The starting design was a 71-residue minibinder set against a 2'-5' RNA ligase superfamily protein from Nocardiaceae.

Target sequence: MVQSVELLFDEATDVAVRAEWQRLWDAGMPSRTRVRAESNRPHITLFVARHIPPEIDELLGRRIATPSFHVRLGGLVMFGGRHVTLSRLVVPSKALLSLHRSVFDLAEHATEVTPHIRPGEWTPHVTLARRLPADQIPEAARLLDGGDIVGRASVVRRWDGDAKREWVVTAPP

Starting design: DSDRNYAILLGFLGLFVPEGGIIILNRRKDGDKTLYDVTLKYEGKTYADIFDDKNLKEDFKKFAEKVESSR

In silico complex, binder last:
């Protein structure tokens, strides 16, 4: 399991992403709707590692302001593997890239940091479906033809995949 | 139509993307044309091209050859 620092959206944006999850699910695809836990939320992963020291949570709270910037969820991103992970690209705005850099700099001493999370190598995305067979991708594309989702970032959370716990690490706006 | 062509392109790219690779696809209009910005990030390299909706198979072949020849 892994641990992460994640950017969440306001309610309207969250609902829009969940609607795409549901559309894929209703068509028989393995979208994120499959996960019924209350912690299952649309998100952008800002940082991910095998273990993030809990001391970093205090630093995040002191150094990372509550986000209040717009986001744009645009084109499709496919991560290769035995089966494809399908995501929306998040347009890498200056505000988003600055937030990502700030989180990375505070957390870079975490254990087993993945290479794709480094500034300059990061592809910001919101996952729609995991383990998607290649033969389902054309149908998924047709179901996701509604154009960009324009929305807002709202809070930064920590996710502990070992403990199955989430908590907010920035103050509410 | 362009929605069918988009789905076909995604199918080609889904089969093409290697383990550890990331493909980013953006569809856009340019006047009457439908274009696709295609990017592959793989093994620290980035490959990018613009595909024309009316020429997807040839544009994909050219892109795949570009990726293979740079290994």
């Amino acid at each position: 399991m892994v641990q992460s620092v994640e950017l969440l959206f306001d309610e309207a944006t969250d609902v829009a992403v969940r609607a795409e999850w549901q559309r894929l699910w209703d068509a028989g695809m393995p979208s994120r709707t499959r996960v019924r836990a209350e912690s299952n939320r649309p998100h952008i992963t800002l940082f991910v590692a095998r273990h993030i020291p809990p001391e970093i949570d205090e630093l995040l709270g002191r150094r990372i302001a509550t986000p209040s910037f717009h986001v744009r969820l645009g084109g499709l991103v496919m991560f290769g593997g035995r089966h494809v992970t399908l995501s929306r690209l998040v347009v890498p705005s200056k505000a988003l890239l600055s937030l990502h850099r700030s989180v990375f700099d505070l957390a870079e001493h975490a254990t087993e940091v993945t290479p794709h999370i480094r500034p300059g190598e990061w592809t910001p995305h919101v996952t729609l479906a995991r383990r998607l067979p290649a033969d389902q991708i054309p149908e998924a594309a047709r179901l996701l033809d509604g154009g960009d989702i324009v929305g807002r970032a709202s809070v930064v959370r920590r996710w502990d995949g070992d403990a199955k716990r989430e908590w907010v690490v920035t103050a509410p706006p | 139509d362009s929605d069918r062509n988009y789905a076909i392109l995604l199918g080609f790219l889904g089969l093409f993307v290697p383990e550890g690779g990331i493909i980013i696809l953006n569809r856009r209009k340019d006047g009457d044309k439908t274009l696709y910005d295609v990017t592959l990030k793989y093994e620290g390299k980035t490959y990018a091209d613009i595909f024309d909706d009316k020429n997807l198979k040839e544009d994909f072949k050219k892109f795949a050859e570009k990726v293979e020849s740079s290994r």

The binder's first strand lay along a target strand, with G21, I23 and L25 making backbone hydrogen bonds to target G80, M78 and L76. Its first helix rested on target L76, M78, A134, P138 and A141, and K41, on its second strand, hydrogen-bonded to target T123. All the structures and binding outcomes here came from computation, and none was measured.

The first mutant changed I to M at position 24 of the binder, and it was far inferior to the starting design by the score. Both side chains lay against target V77, L89 and T123, so the contacts did not explain the drop. Branched isoleucine generally favors a strand more than flexible methionine does, which may have mattered in this setting.

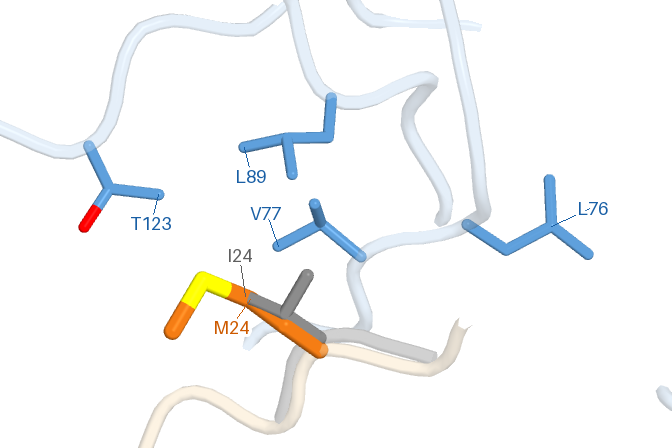
I to M at position 24 beside target L76, V77, L89 and T123, with the old side chain gray, the new one orange and target residues blue. Only one of the repeated predictions is pictured each time, with dashes for its possible hydrogen bonds; the text follows the consensus of the predictions, so the two can differ.

With L to Y at position 25, the design was expected to be a much weaker binder. The strand kept its backbone bond to target L76, and binder R27 gained a salt bridge with target D145, but binder L10 lost its packing on target L76 and M78. The large, polar-tipped ring may have disturbed the neighboring helix.

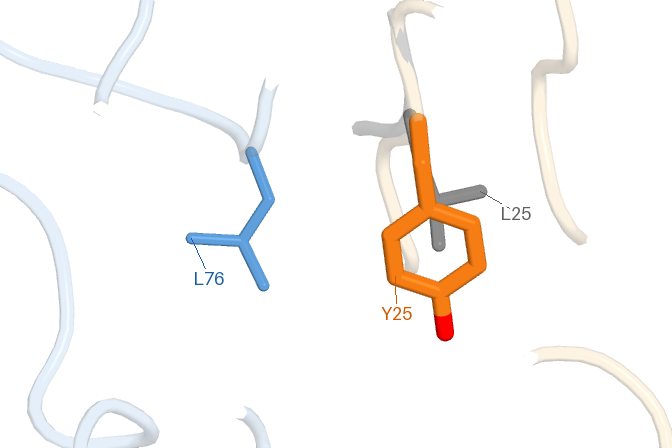
L to Y at position 25, with target L76.

Replacing K with A at position 41 gave a mutant that was inferior by the score. Lysine had reached target T123 with a hydrogen bond, which the short, nonpolar alanine could not make. Binder L13 and L15 also came away from target M78 and A134, so the cost may have extended beyond one bond.

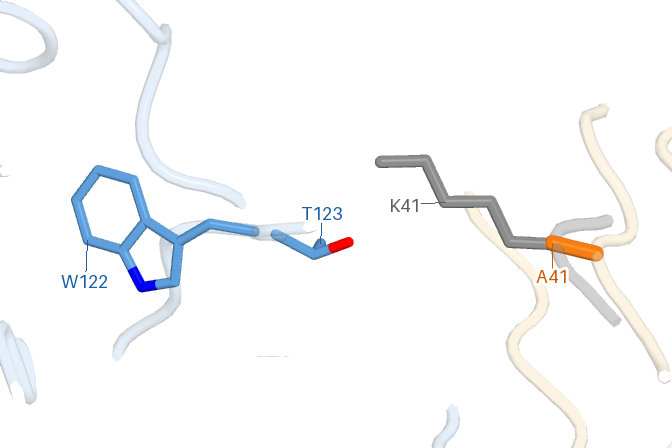
K to A at position 41, with target W122 and T123.

E to D at position 19, together with I to K at position 22, was expected to make a far weaker binder. Position 19 stayed against target G81. The new lysine still touched target F79 and added packing and a hydrogen bond with target T123, while binder K41 lost its own bond to that threonine. The two lysines may have competed for one partner.

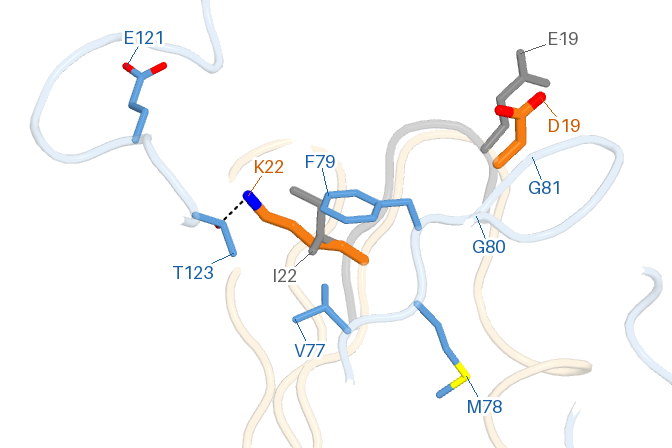
E to D at position 19 and I to K at position 22, with target F79, G81 and T123 among the residues drawn.

On its own, E to D at position 19 was superior by the score, and this mutant became the current lead. The shorter loop residue kept its charge and its contact with target G81, while binder L13 left target M78, so the contacts offered no clear reason for the gain. The result did point to K22 as the harmful half of the previous pair.

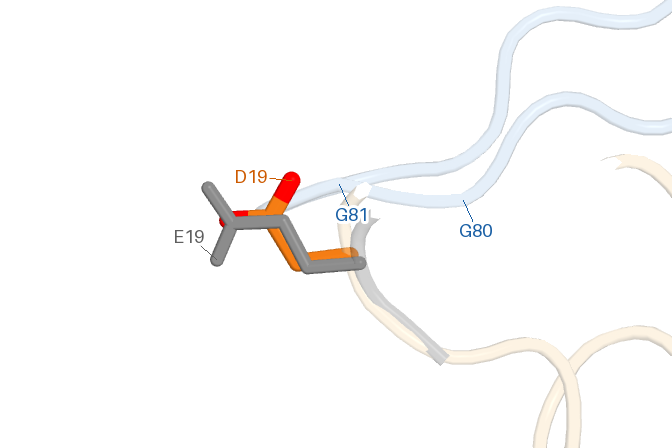
E to D at position 19, with target G80 and G81.

A weaker binder than the current lead was expected from Y to Q at position 6. Tyrosine had rested on target A141, whereas glutamine found no lasting partner, and binder L10 lost target I137. Binder L13 regained target M78 and binder N26 bonded to the backbone of target G75, but these apparently did not make up for the helix's lost contacts.

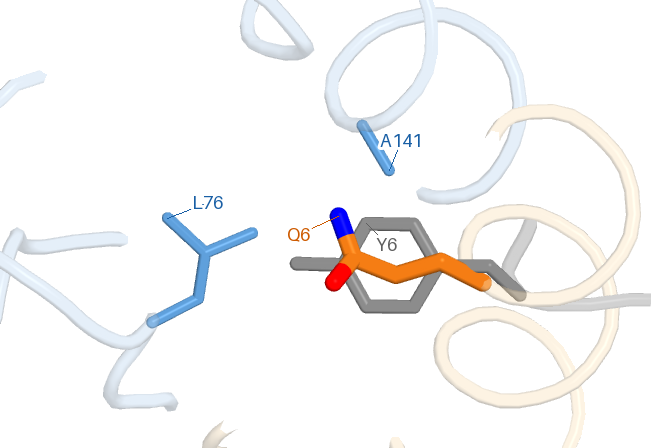
Y to Q at position 6, with target L76 and A141.

The next mutant combined A to V at position 7 with G to S at position 11, and it was inferior by the score. Valine sat on target P138 as alanine had, and binder L13 regained target M78. Glycine had grazed target I137 and P138, while serine grazed only P138. Larger residues may have fitted poorly between the helices, though neither replacement could be blamed individually.

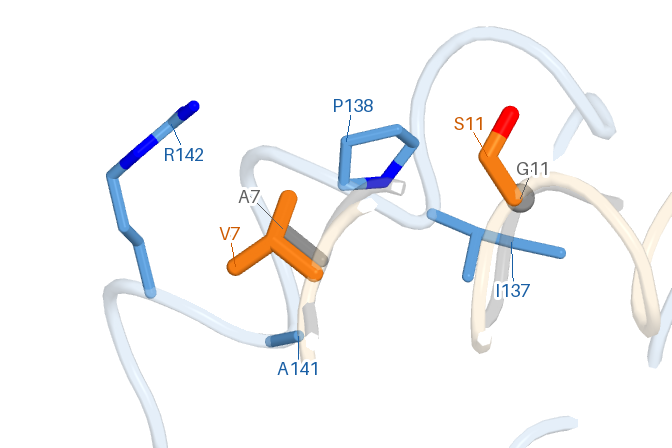
A to V at position 7 and G to S at position 11, with target I137, P138, A141 and R142.

After P to Q at position 18, the expectation was a much weaker binder. Proline had only brushed target G80 and G81, and the mutant could not be placed reliably on the target, so its contacts were unknown. Proline restricts the backbone, and it may have shaped the loop leading into the binder's pairing strand.

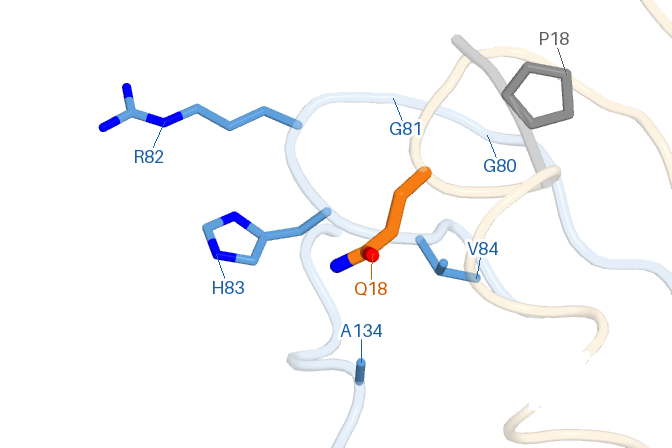
P to Q at position 18, laid onto the earlier design's pose, with target G80, G81, R82, H83, V84 and A134.

L to F at position 15 plus L to A at position 25 came out about level by the score, and neither was kept. Phenylalanine retained target A134 and reached D135, while alanine preserved the backbone bond to target L76. Binder L13 picked up target M78, but binder L10 lost M78 and I137. Gains and losses may have canceled.

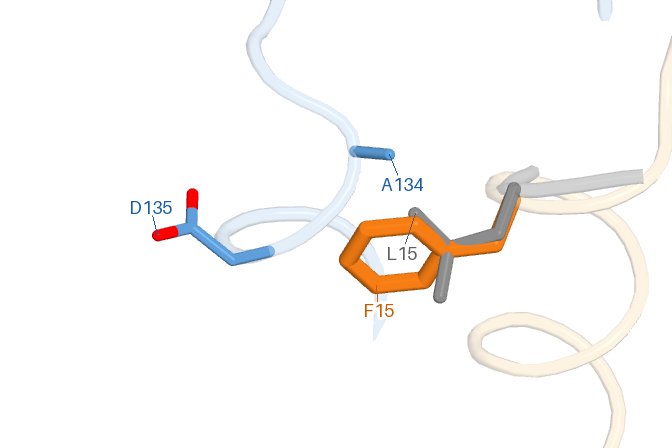
L to F at position 15, with target A134 and D135.

A mutant carrying G to A at position 14 and V to L at position 17 was expected to be a stronger binder, and it became the current lead. Glycine had scarcely reached the target, whereas alanine nestled against target M78, A134 and I137. Leucine added target M78 and V84 to valine's contact with G80. Binder G20 gained a backbone bond to target G80, though binder L15 eased off A134. Fuller coverage of the hydrophobic patch was a plausible reason, with alanine perhaps also steadying the helix, but the credit belonged to the pair.

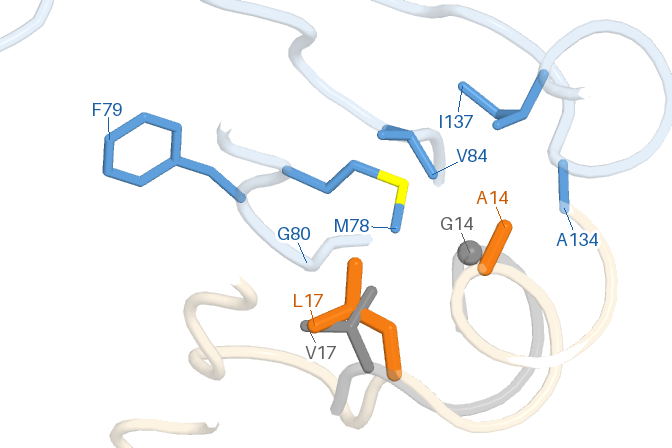
G to A at position 14 and V to L at position 17, with target M78, G80, V84, A134 and I137 among the residues drawn.

Far inferior by the score was the combination of L to I at position 17 and F to L at position 63. Isoleucine kept target M78 and G80 but traded V84 for F79, and the backbone bond from binder G20 disappeared. Position 63, in the second helix, stayed clear of the target. Either branching near the loop's backbone or altered packing within the binder could have been responsible.

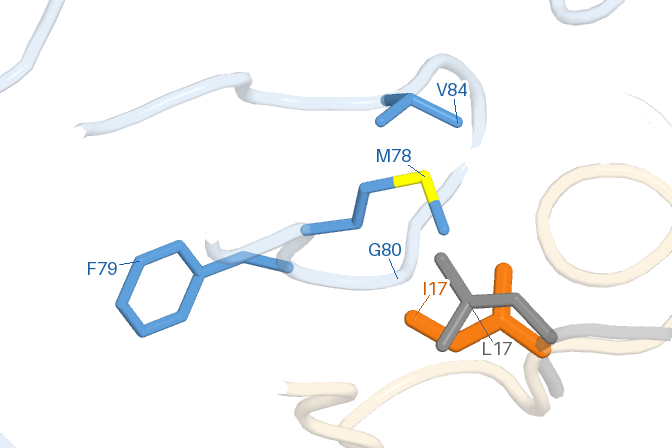
L to I at position 17, with target M78, F79, G80 and V84.

I to T at position 22 left the expected binding strength about the same, and the current lead stood. Threonine lay against target F79 just as isoleucine had. Both are compact, branched and suited to strands, which suggested that this position tolerated some polarity, though it had not accepted lysine's long, charged chain.

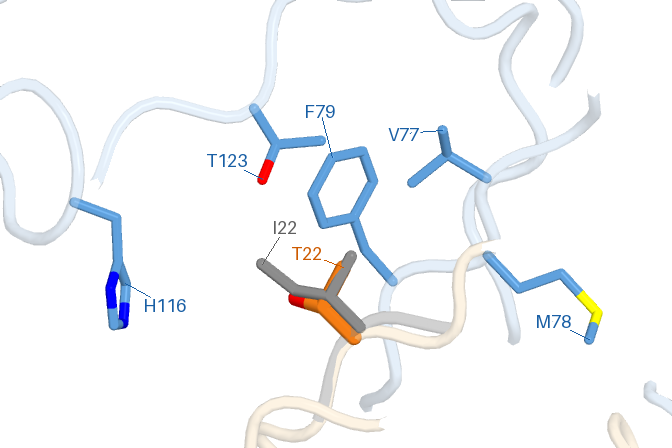
I to T at position 22, with target V77, M78, F79, H116 and T123.

Pairing I to M at position 24 with L to F at position 25 produced a near tie by the score, and the pair was dropped. Methionine again covered target V77, L89 and T123, phenylalanine kept the backbone bond to target L76, and binder Y6 gained contact with target D145. The earlier penalty for methionine therefore seemed to depend on context, either its new neighbor or the replacements adopted since. Nor did an aromatic ring at position 25 always carry a cost.

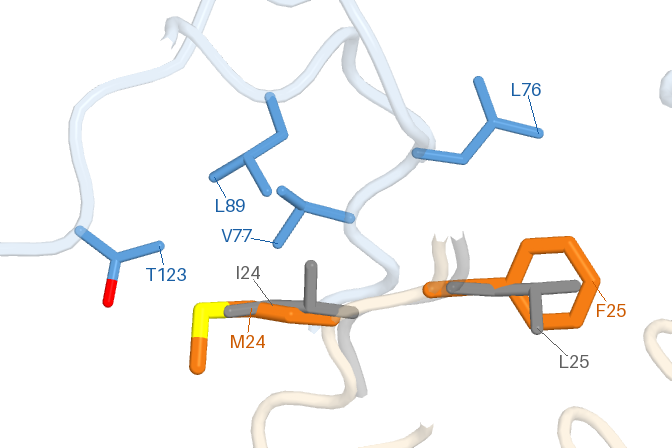
I to M at position 24 and L to F at position 25, with target L76, V77, L89 and T123.

Changing R to E at position 4 was expected to yield a weaker binder. Arginine, in the first helix, had made no consistent contact, while glutamate formed a salt bridge with target R142. The contacts thus did not account for the result, although exposed salt bridges often contribute little because water competes for both charges.

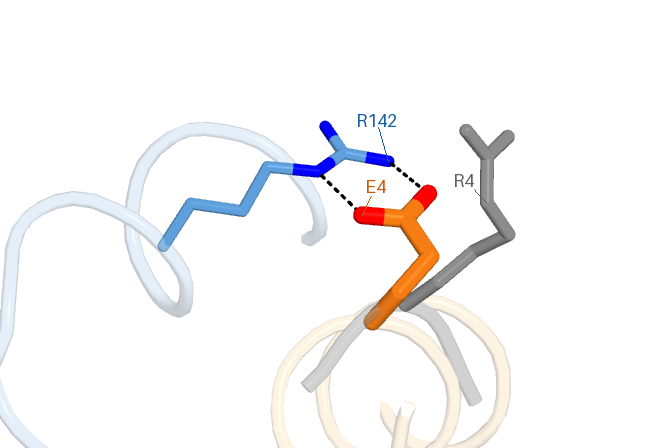
R to E at position 4, with target R142.

The score hardly moved with L to N at position 15, which was not adopted. Leucine by now only skimmed target A134, and asparagine did the same. This helix position appeared to sit at the rim of the interface, where hydrophobic character mattered little.

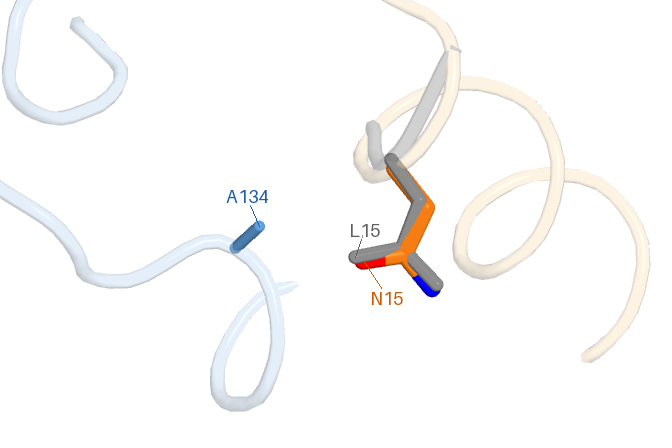
L to N at position 15, with target A134.

Y to R at position 6 with I to D at position 8 was superior by the score, and this mutant took over as the current lead. Tyrosine had by then retained only a glancing contact with target L76. Arginine hydrogen-bonded to the backbones of target A141 and L144, though binder L10 lost its packing on A141. Arginine's long reach and multiple donors suit backbone carbonyls near a helix end, and glutamine had made no such bonds. Position 8 stayed off the target, but aspartate may have helped by removing exposed hydrophobic surface, so neither replacement could take sole credit.

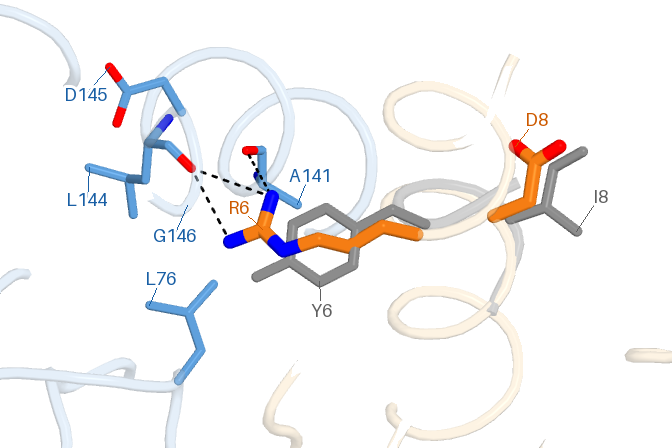
Y to R at position 6 and I to D at position 8, with target L76, A141, L144, D145 and G146.

For L to M at position 25, binding was expected to be neither stronger nor weaker, and leucine stayed. The bond to target L76 persisted, as it had with every residue tried here, because it ran through the backbone.

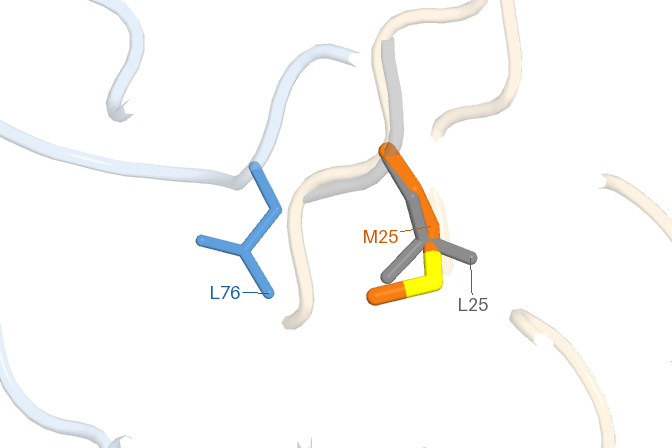
L to M at position 25, with target L76.

I to M at position 23 was roughly equal by the score and was not carried forward. Methionine preserved both the backbone bond and the packing with target M78, and binder L10 regained target A141. Either hydrophobic side chain seemed adequate here.

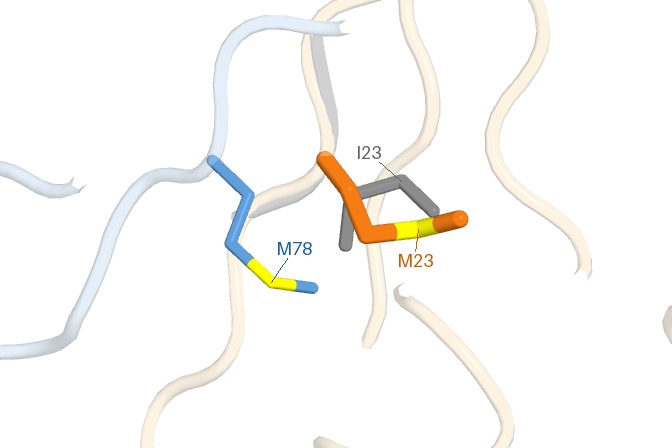
I to M at position 23, with target M78.

The best design overall carried R6, D8, A14, L17 and D19. It was far superior to the starting design by the score, and its interface was predicted with confidence.

Final design: DSDRNRADLLGFLALFLPDGGIIILNRRKDGDKTLYDVTLKYEGKTYADIFDDKNLKEDFKKFAEKVESSR

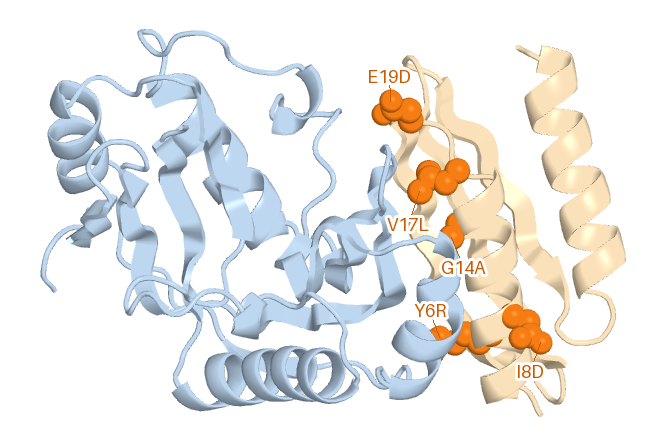
The whole final complex, with the target pale blue, the binder pale orange and side chains that differ from the start as orange spheres.

For this target, the predictions favored a strand pairing with target L76, M78 and G80 through the backbones of binder positions 20, 21, 23 and 25. Along it they favored hydrophobic side chains at 23, against target M78, and at 24, against target V77, L89 and T123, where isoleucine was the safer choice. A compact, uncharged residue suited position 22 beside target F79, with K41 left to bond to target T123.

In the helix and loop, they favored nonpolar cover for target M78 from L10, A14 and L17, small residues at 7 and 11 near target P138, and P18 followed by D19. They also favored R6, reaching the backbones of target A141 and L144, in company with D8. Positions 15 and 25 tolerated some variety.

The predictions argued against glutamate at 4, glutamine at 6 or 18, lysine at 22, tyrosine at 25 and alanine at 41, and against pairing V7 with S11 or I17 with L63. They gave no consistent reward for an added salt bridge or hydrogen bond, and tended to favor designs that kept the strand pairing and hydrophobic patch intact.